Edits to a minibinder against thiamine-monophosphate kinase

The target was thiamine-monophosphate kinase from Aeromonadales.

Target sequence: MLGEFALIKEFFSGHDKGRGITLGIGDDCALLAPDRNSELAITTDTLNEGIHFFKGEDPFYLGYKSLLVNISDLASMGARPAFFTLSLTLPDSDELFLREFSRGLFSLADKEKMALIGGNTSKGPLSITISAYGYVAKGCAMRRDLAKPGDIIYVSGNLGMGGLFVKAGYHELNLASDLFSIVHKKAQLIPSRTVFARALRRVCRCALDVSDGTVGDLRHILERSNVGAVLNLDKLPLDEIFDQVNLTALEKVELAAFGGCDYELLFTVNPKKISLLEKIAACHRVKITPIGVITKDKNLNLLFENKPYVKANRPFEHF

Starting binder: MLEFDMKLYRERARELARTVERLENTPPGSAEADRLQGLILMLEENLEDEYLIMIKAAKRRARAQ

Folding the sequences together gives this model.
């Protein structure tokens, strides 16, 4: 018991300084001085062992990923990350786990200049909850309800790595050990998009991150914006590592379309702004891919090679 | 790469200057003044990010020599 609290203090202390924090960790609450010219963006995510990550996952990856999924939500709004709280449930005090988890967590938090301003630890099955906070300039947030007919649908980076990792982890696909290690690392150590997303605000009013799968997440934009779309599944960007994966072209595209946990940005851009968008993406060295178009017709039409999409003959699974 | 980054930075800086001028000509406390203050903050954030991108690129070029 006392050893647990000493270990928690050792690995999580000293990370509570930042802009607008007038009282950090050490009292019943942290205190913040609000910024009058900004709105506060707020998100919370829980990762449960056996549900959101495999049992025995690398603690460094868990520390990094638990924050990254929240940073991705902040990025989709165009927010600058500022601070977070951590609620950590552990089955026992494990010094190596805490050391590696905190190392992964703060490798990302420090890069993003995010302060840990509160939290809790308790005994129980492994569970990680982060509430994350960022500032977005007043009136400048990107939102999922602002897509308009004629807008071009874009995605940042590549898609399908999250789904590929899950498929291999359930042994539904065999990957050579060295290839699996590369897929594992790419699926967990996902680049943050916060800086690119802040620049995107100049050309884009409508965005979200890809967490539940590209098609499912696009439906959220369509429902909130009251529009439809044509989505070209064969245009979905895949990592070159997929060339070493024994799946058909359609099966690979299905991982990009329906697989989760990519945490890239899905966004819509007025065609008149595409030239500026391309300059921004080049400046930020972020790959962007046009994948479809927003339509007035409130249907989502999925195409593969210019024909209506037909599901590949394999089971589609969620947990 | 550096020349391209400088061009984008200059375009943003000009946009910021025009926006500040517009705010100066807008009634204080109006809804338009509030909107322009938010836009100014956004542009300032973009300039800071673009400056850091330029500095990182310059440091990489210096090490390659």
């Amino acid at each position: 018991m006392l050893g647990e609290f000493a270990l928690i203090k050792e690995f999580f202390s000293g990370h509570d300084k930042g802009r607008g924090i007038t009282l950090g960790i050490g009292d019943d609450c942290a205190l913040l001085a609000p910024d009058r010219n900004s709105e506060l963006a707020i998100t919370t995510d829980t990762l449960n062992e056996g549900i959101h990550f495999f049992k025995g996952e690398d603690p460094f990856y868990l520390g990094y990923k638990s924050l990254l999924v929240n940073i991705s939500d902040l990025a989709s709004m165009g927010a600058r990350p500022a601070f977070f709280t951590l609620s950590l449930t552990l089955p026992d005090s494990d010094e190596l786990f805490l050391r590696e988890f905190s190392r992964g967590l703060f490798s990302l938090a420090d890069k993003e200049k995010m302060a840990l301003i509160g939290g809790n630890t308790s005994k129980g099955p492994l569970s990680i909850t982060i509430s994350a906070y960022g500032y977005v300039a007043k009136g400048c947030a990107m939102r999922r309800d602002l897509a308009k007919p004629g807008d071009i649908i874009y995605v940042s980076g590549n898609l399908g790595m999250g789904g590929l990792f899950v498929k291999a982890g359930y042994h539904e696909l065999n990957l050579a050990s060295d290839l699996f290690s590369i897929v594992h690392k790419k699926a967990q150590l996902i680049p943050s998009r916060t800086v690119f997303a802040r620049a995107l605000r100049r050309v884009c009013r409508c965005a979200l991150d890809v967490s539940d799968g590209t098609v499912g997440d696009l439906r959220h934009i369509l429902e909130r914006s009251n529009v439809g779309a044509v989505l070209n599944l064969d245009k979905l960007p895949l990592d070159e590592i997929f060339d070493q994966v024994n799946l058909t072209a359609l099966e690979k595209v299905e991982l990009a379309a329906f697989g989760g946990c990519d945490y890239e940005l899905l966004f819509t851009v007025n065609p008149k702004k595409i030239s500026l968008l391309e300059k921004i993406a080049a400046c930020h060295r972020v790959k962007i891919t046009p994948i479809g178009v927003i339509t007035k017709d409130k249907n989502l039409n999925l195409l593969f090679e210019n024909k209506p999409y037909v599901k590949a003959n394999r089971p589609f699974e969620h947990f | 790469m550096l020349e391209f980054d400088m061009k984008l930075y200059r375009e943003r800086a000009r946009e910021l200057a025009r926006t500040v001028e517009r705010l100066e000509n807008t009634p204080p406390g109006s809804a338009e003044a509030d909107r322009l203050q938010g836009l100014i903050l956004m542009l300032e954030e973009n300039l800071e990010d673009e400056y850091l991108i330029m500095i990182k690129a310059a440091k990489r070029r210096a090490r390659a020599q």

Every structure and every effect on binding described here came from computation rather than measurement.

1. The first edit, D5Q in the binder's first helix, was predicted to leave binding about the same. D5 had no stable contact, whereas glutamine lay against the target's C283 and hydrogen-bonded to its backbone. The contacts did not explain why this brought no gain, and the starting design was retained.

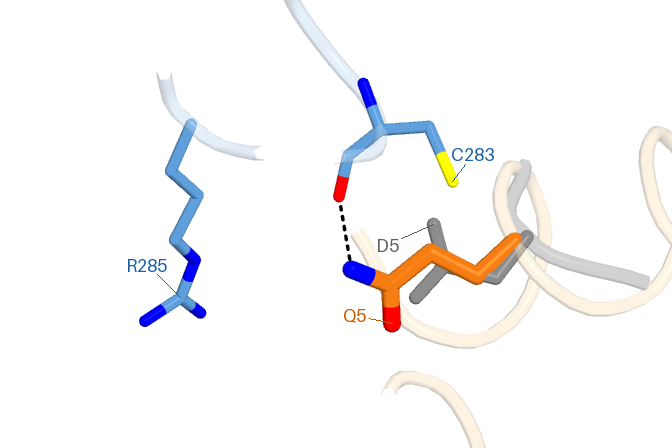
D5Q beside target residues C283 and R285, with the old side chain in gray, the new one in orange and the target's residues in blue. Dashes in these pictures mark polar contacts in a single prediction; the discussion ignores those that don't recur across predictions.

2. G38W and E45F, both in the second helix, were predicted to weaken binding greatly. G38 had grazed the target's A137, K138 and C140, and E45 had formed a salt bridge with its R201. The variant could not be placed reliably on the target. Crowding by tryptophan, loss of the charge pair, or both may have been responsible, and neither edit was kept.

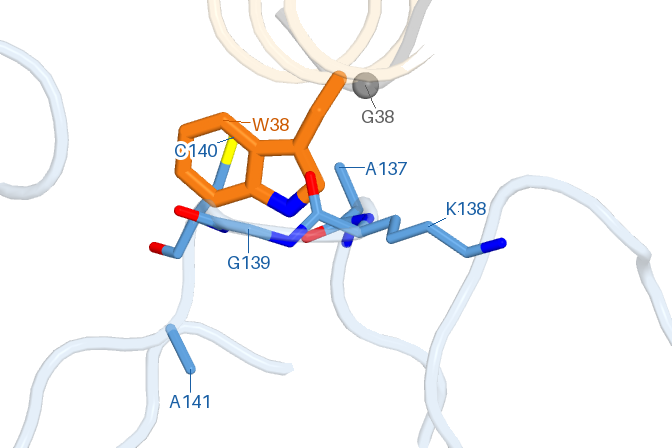
G38W, laid onto the earlier design's pose, with target residues A137 through A141.

3. With L39Y, in the second helix, predicted binding hardly moved. Leucine had only brushed the target's C140, and tyrosine brushed K138 as well without settling against either. The position seemed peripheral, and leucine stayed.

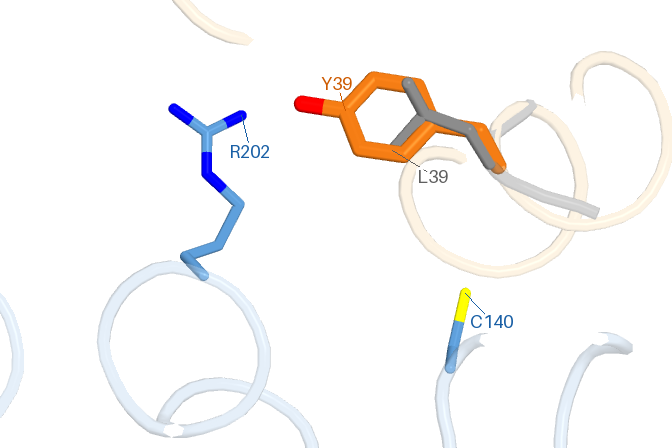
L39Y with target residues C140 and R202.

4. F4M in the first helix and A57E in the second were together predicted to strengthen binding. F4 had rested on the target's C283, while methionine found no lasting partner. Position 57 went from no stable contact to a salt bridge with R285, in a target loop. That charge pair was a plausible source of the gain, though this step did not separate the edits. Both entered the best design so far.

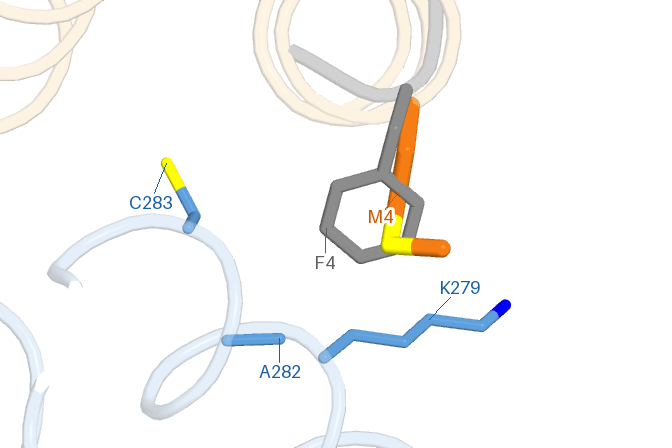
F4M with target residues K279, A282 and C283.

5. On its own, G38K was predicted to weaken binding sharply, and it was dropped. As with tryptophan, no trustworthy model of the complex emerged. Glycine, which has no side chain, probably let the second helix approach the target's A137, K138 and C140 more closely than a long residue could.

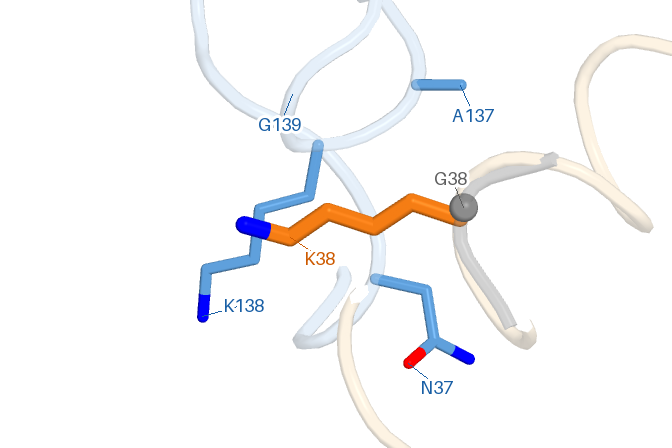
G38K, laid onto the earlier design's pose, with target residues N37, A137, K138 and G139.

6. D5Q was tried again, now alongside M4 and E57, and was predicted to strengthen binding. In this background D5 had touched the target's C283 and formed a salt bridge with its R285. Glutamine gave up the bridge, stayed against C283 and hydrogen-bonded to its backbone. The binder's M4 also settled on C283, and its R60 on R285. Those extra contacts may explain the difference from step 1, suggesting that the edit's value depended on its neighbours. Q5 was carried forward.

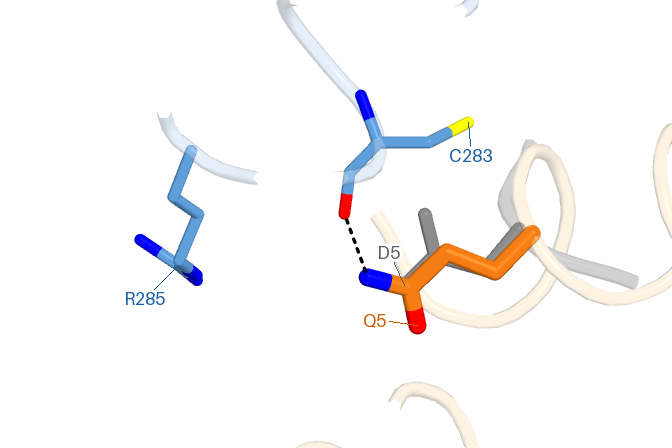
D5Q with target residues C283 and R285.

7. Pairing L8F in the first helix with M42S in the second was predicted to weaken binding. Phenylalanine reached beyond leucine's contact with the target's C283 to L276 and I280. Serine hydrogen-bonded to the target's R201 but surrendered methionine's packing across C140, R201 and R202. That loss may have outweighed the new contacts, or the ring may have fitted poorly. Both edits were set aside.

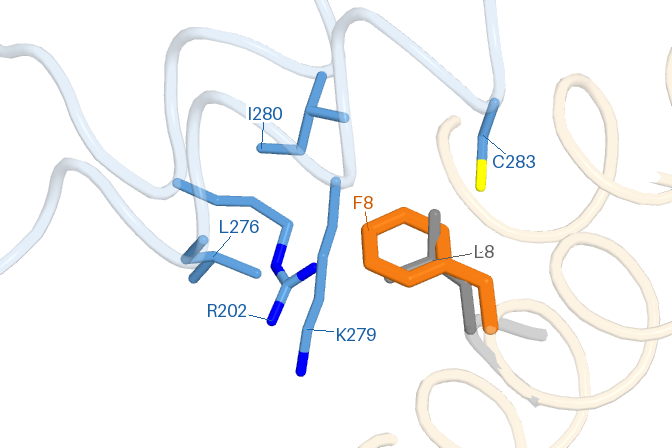
L8F with target residues R202, L276, K279, I280 and C283.

8. E57N was predicted to weaken binding by a large margin. The salt bridge to the target's R285 became a hydrogen bond from a shorter, neutral side chain, and the binder's M1 lost its contact with that arginine. This single edit suggested that glutamate's charge, its reach, or both mattered here, and E57 remained.

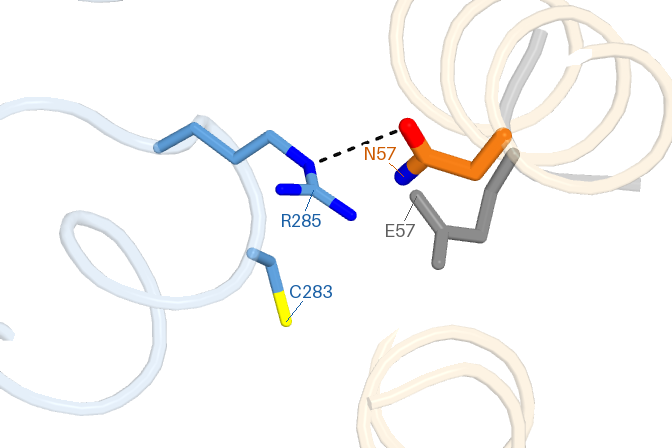
E57N with target residues C283 and R285.

9. In the second helix, D49L was predicted to weaken binding severely. Aspartate had lain against the target's V195 and formed a salt bridge with R198. Leucine touched both but could not pair with the charge. The binder's N46 also lost its hydrogen bond to the R198 backbone, while its I53 gained contact with the target's C283. Added nonpolar contact apparently could not replace those polar interactions, so D49 stayed.

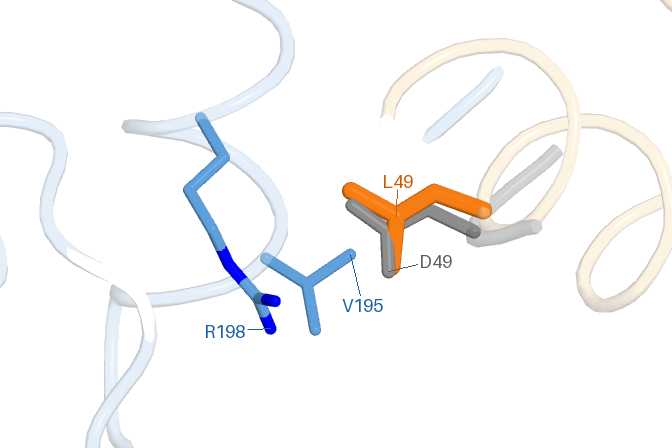
D49L with target residues V195 and R198.

10. R12I, in the first helix, was predicted to strengthen binding. R12 had leaned on the target's R202, bringing two positive charges together. Isoleucine kept the packing and presumably relieved the repulsion. The binder's N46 also came to rest on R202, and its E50 gained packing and a hydrogen bond with the target's H284. This became the best design so far.

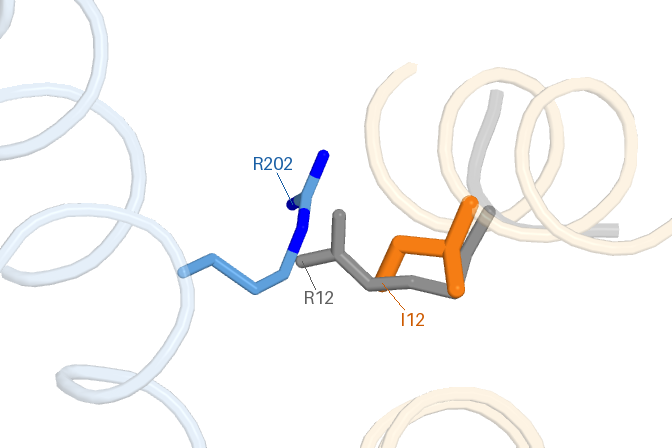
R12I with target residue R202.

11. L39I made no appreciable difference to predicted binding. Isoleucine skimmed the target's C140 just as leucine had, and a new contact between the binder's M1 and the target's C283 brought no evident benefit. The edit was not kept.

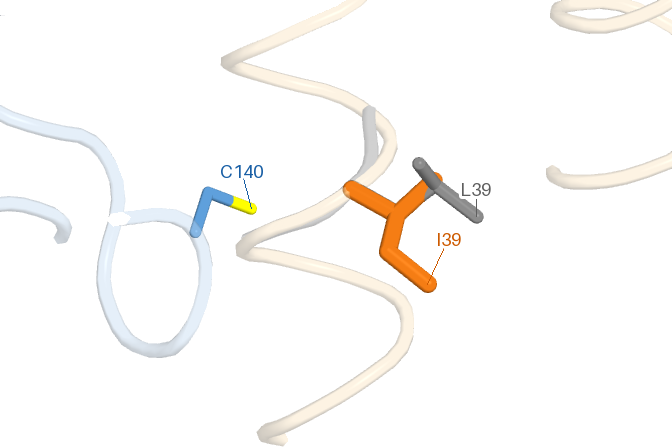
L39I with target residue C140.

12. Together, K7E in the first helix and E50M in the second were predicted to strengthen binding. K7 had lacked a steady partner, whereas glutamate formed a salt bridge with the target's K279. Methionine exchanged E50's interactions with the target's H284 for packing against C283, and the binder's E11 gained a salt bridge to the target's R202. Better charge matching, a better nonpolar fit, or both could account for the result. Both edits were carried forward.

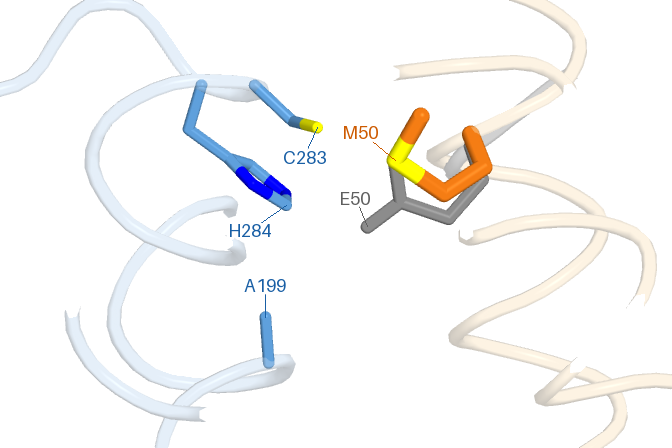
E50M with target residues A199, C283 and H284.

13. Q37R and N46E, in the second helix, left predicted binding essentially unchanged. Q37 had grazed the target's R36 and N37, and arginine grazed only N37. At binder position 46, glutamate lost the backbone hydrogen bond to the target's R198, but lay against R198, A199 and R202 and formed a salt bridge with R201. The binder's E11 switched target partners from R202 to K279. Gains and losses may have cancelled, and neither edit was adopted.

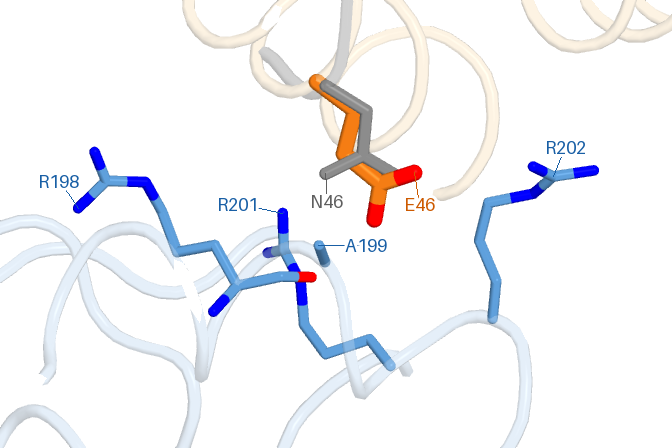
N46E with target residues R198, A199, R201 and R202.

14. The combination of L8V and G38R was predicted to weaken binding greatly. The smaller valine still met the target's C283 but no longer reached I280. Arginine pressed against the target's K138, putting like charges together where glycine had made only light contact. The salt bridge from the binder's E7 to the target's K279 also disappeared. The result fitted the earlier trouble with large residues at position 38, although valine may have contributed. Both edits were discarded.

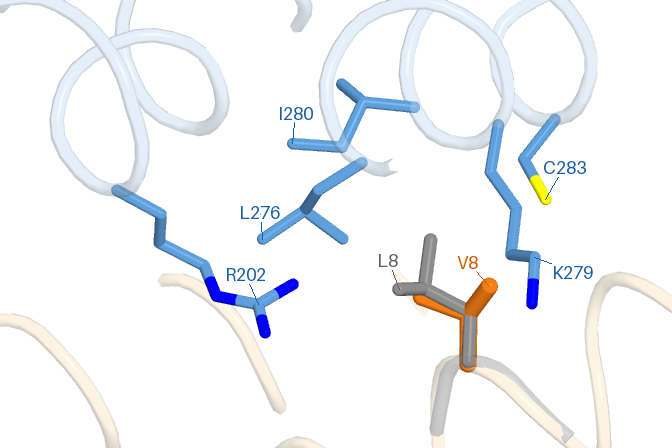
L8V with target residues R202, L276, K279, I280 and C283.

15. M1V, in the loop at the start of the binder, was predicted to leave binding much as it was. Methionine had touched the target's A282 and R285, and valine retained only R285. The A282 contact therefore seemed to matter little, and M1 stayed.

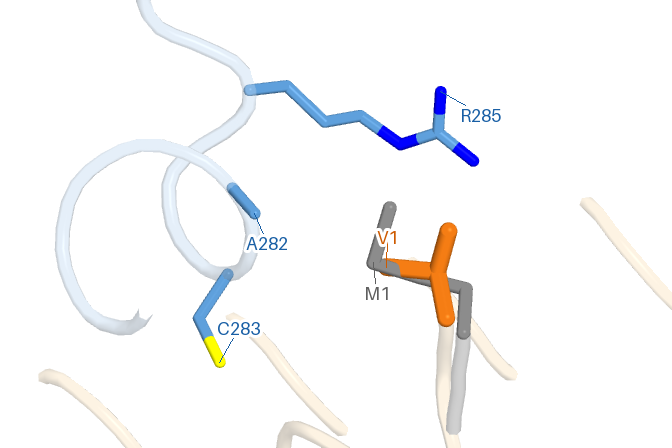
M1V with target residues A282, C283 and R285.

16. L39Y, retried on the best design so far, was predicted neither to strengthen nor to weaken binding noticeably. Tyrosine, like leucine, made only glancing contact with the target's C140. The binder's E7 lost its salt bridge to the target's K279 without a clear penalty, hinting that this pair was dispensable. Leucine was retained.

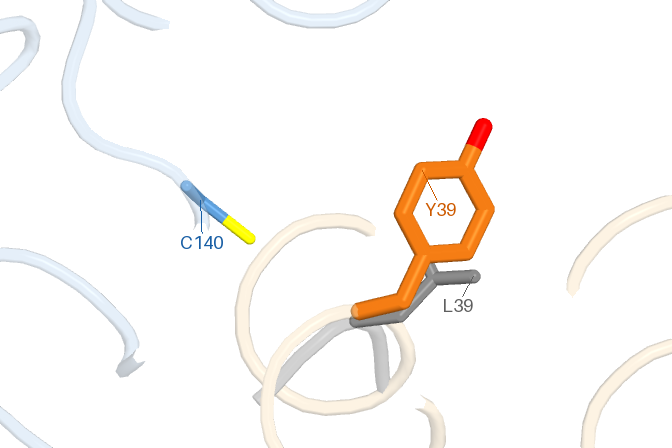
L39Y with target residue C140.

The best design overall came from step 12. It carried F4M, D5Q, K7E, R12I, E50M and A57E, had a confidently modelled interface, and was predicted to bind far more strongly than the starting design.

Final binder: MLEMQMELYREIARELARTVERLENTPPGSAEADRLQGLILMLEENLEDMYLIMIKEAKRRARAQ

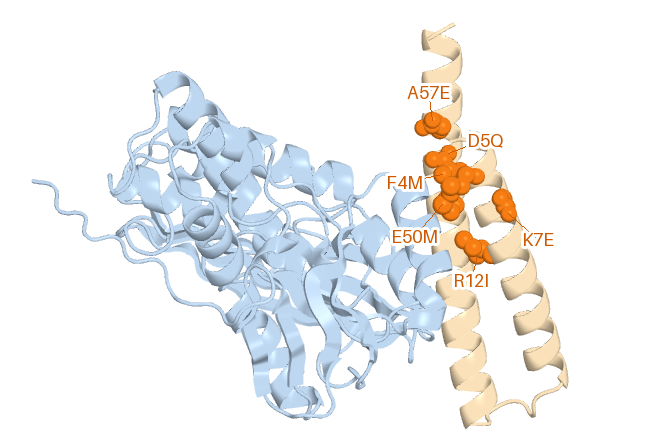
The final complex, with the target in pale blue, the binder in pale orange and the side chains that differ from the start as orange spheres.

Against this target, the predictions favored a binder that met a positively charged surface with acidic side chains. The clearest cases were the binder's D49 and E57, paired with the target's R198 and R285. Further salt bridges, whose individual worth was less certain, joined binder E45 to target R201, E11 and E15 to R202, and E7 to K279. At binder position 12, facing R202, nonpolar isoleucine was preferred to arginine.

Around the target's C283, the favored design placed nonpolar M4, L8 and M50, along with a backbone hydrogen bond from Q5 that helped once M4 and E57 were present. Its second helix added nonpolar packing from L41 on the target's N37 and A137, from M42 on C140, R201 and R202, and from I53 on H284. Binder positions 1 and 39 tolerated the edits tried, as did 37 and 46 when changed together. The predictions favored keeping glycine at binder position 38, and argued most strongly against putting a large side chain there or removing the acid at 49 or 57.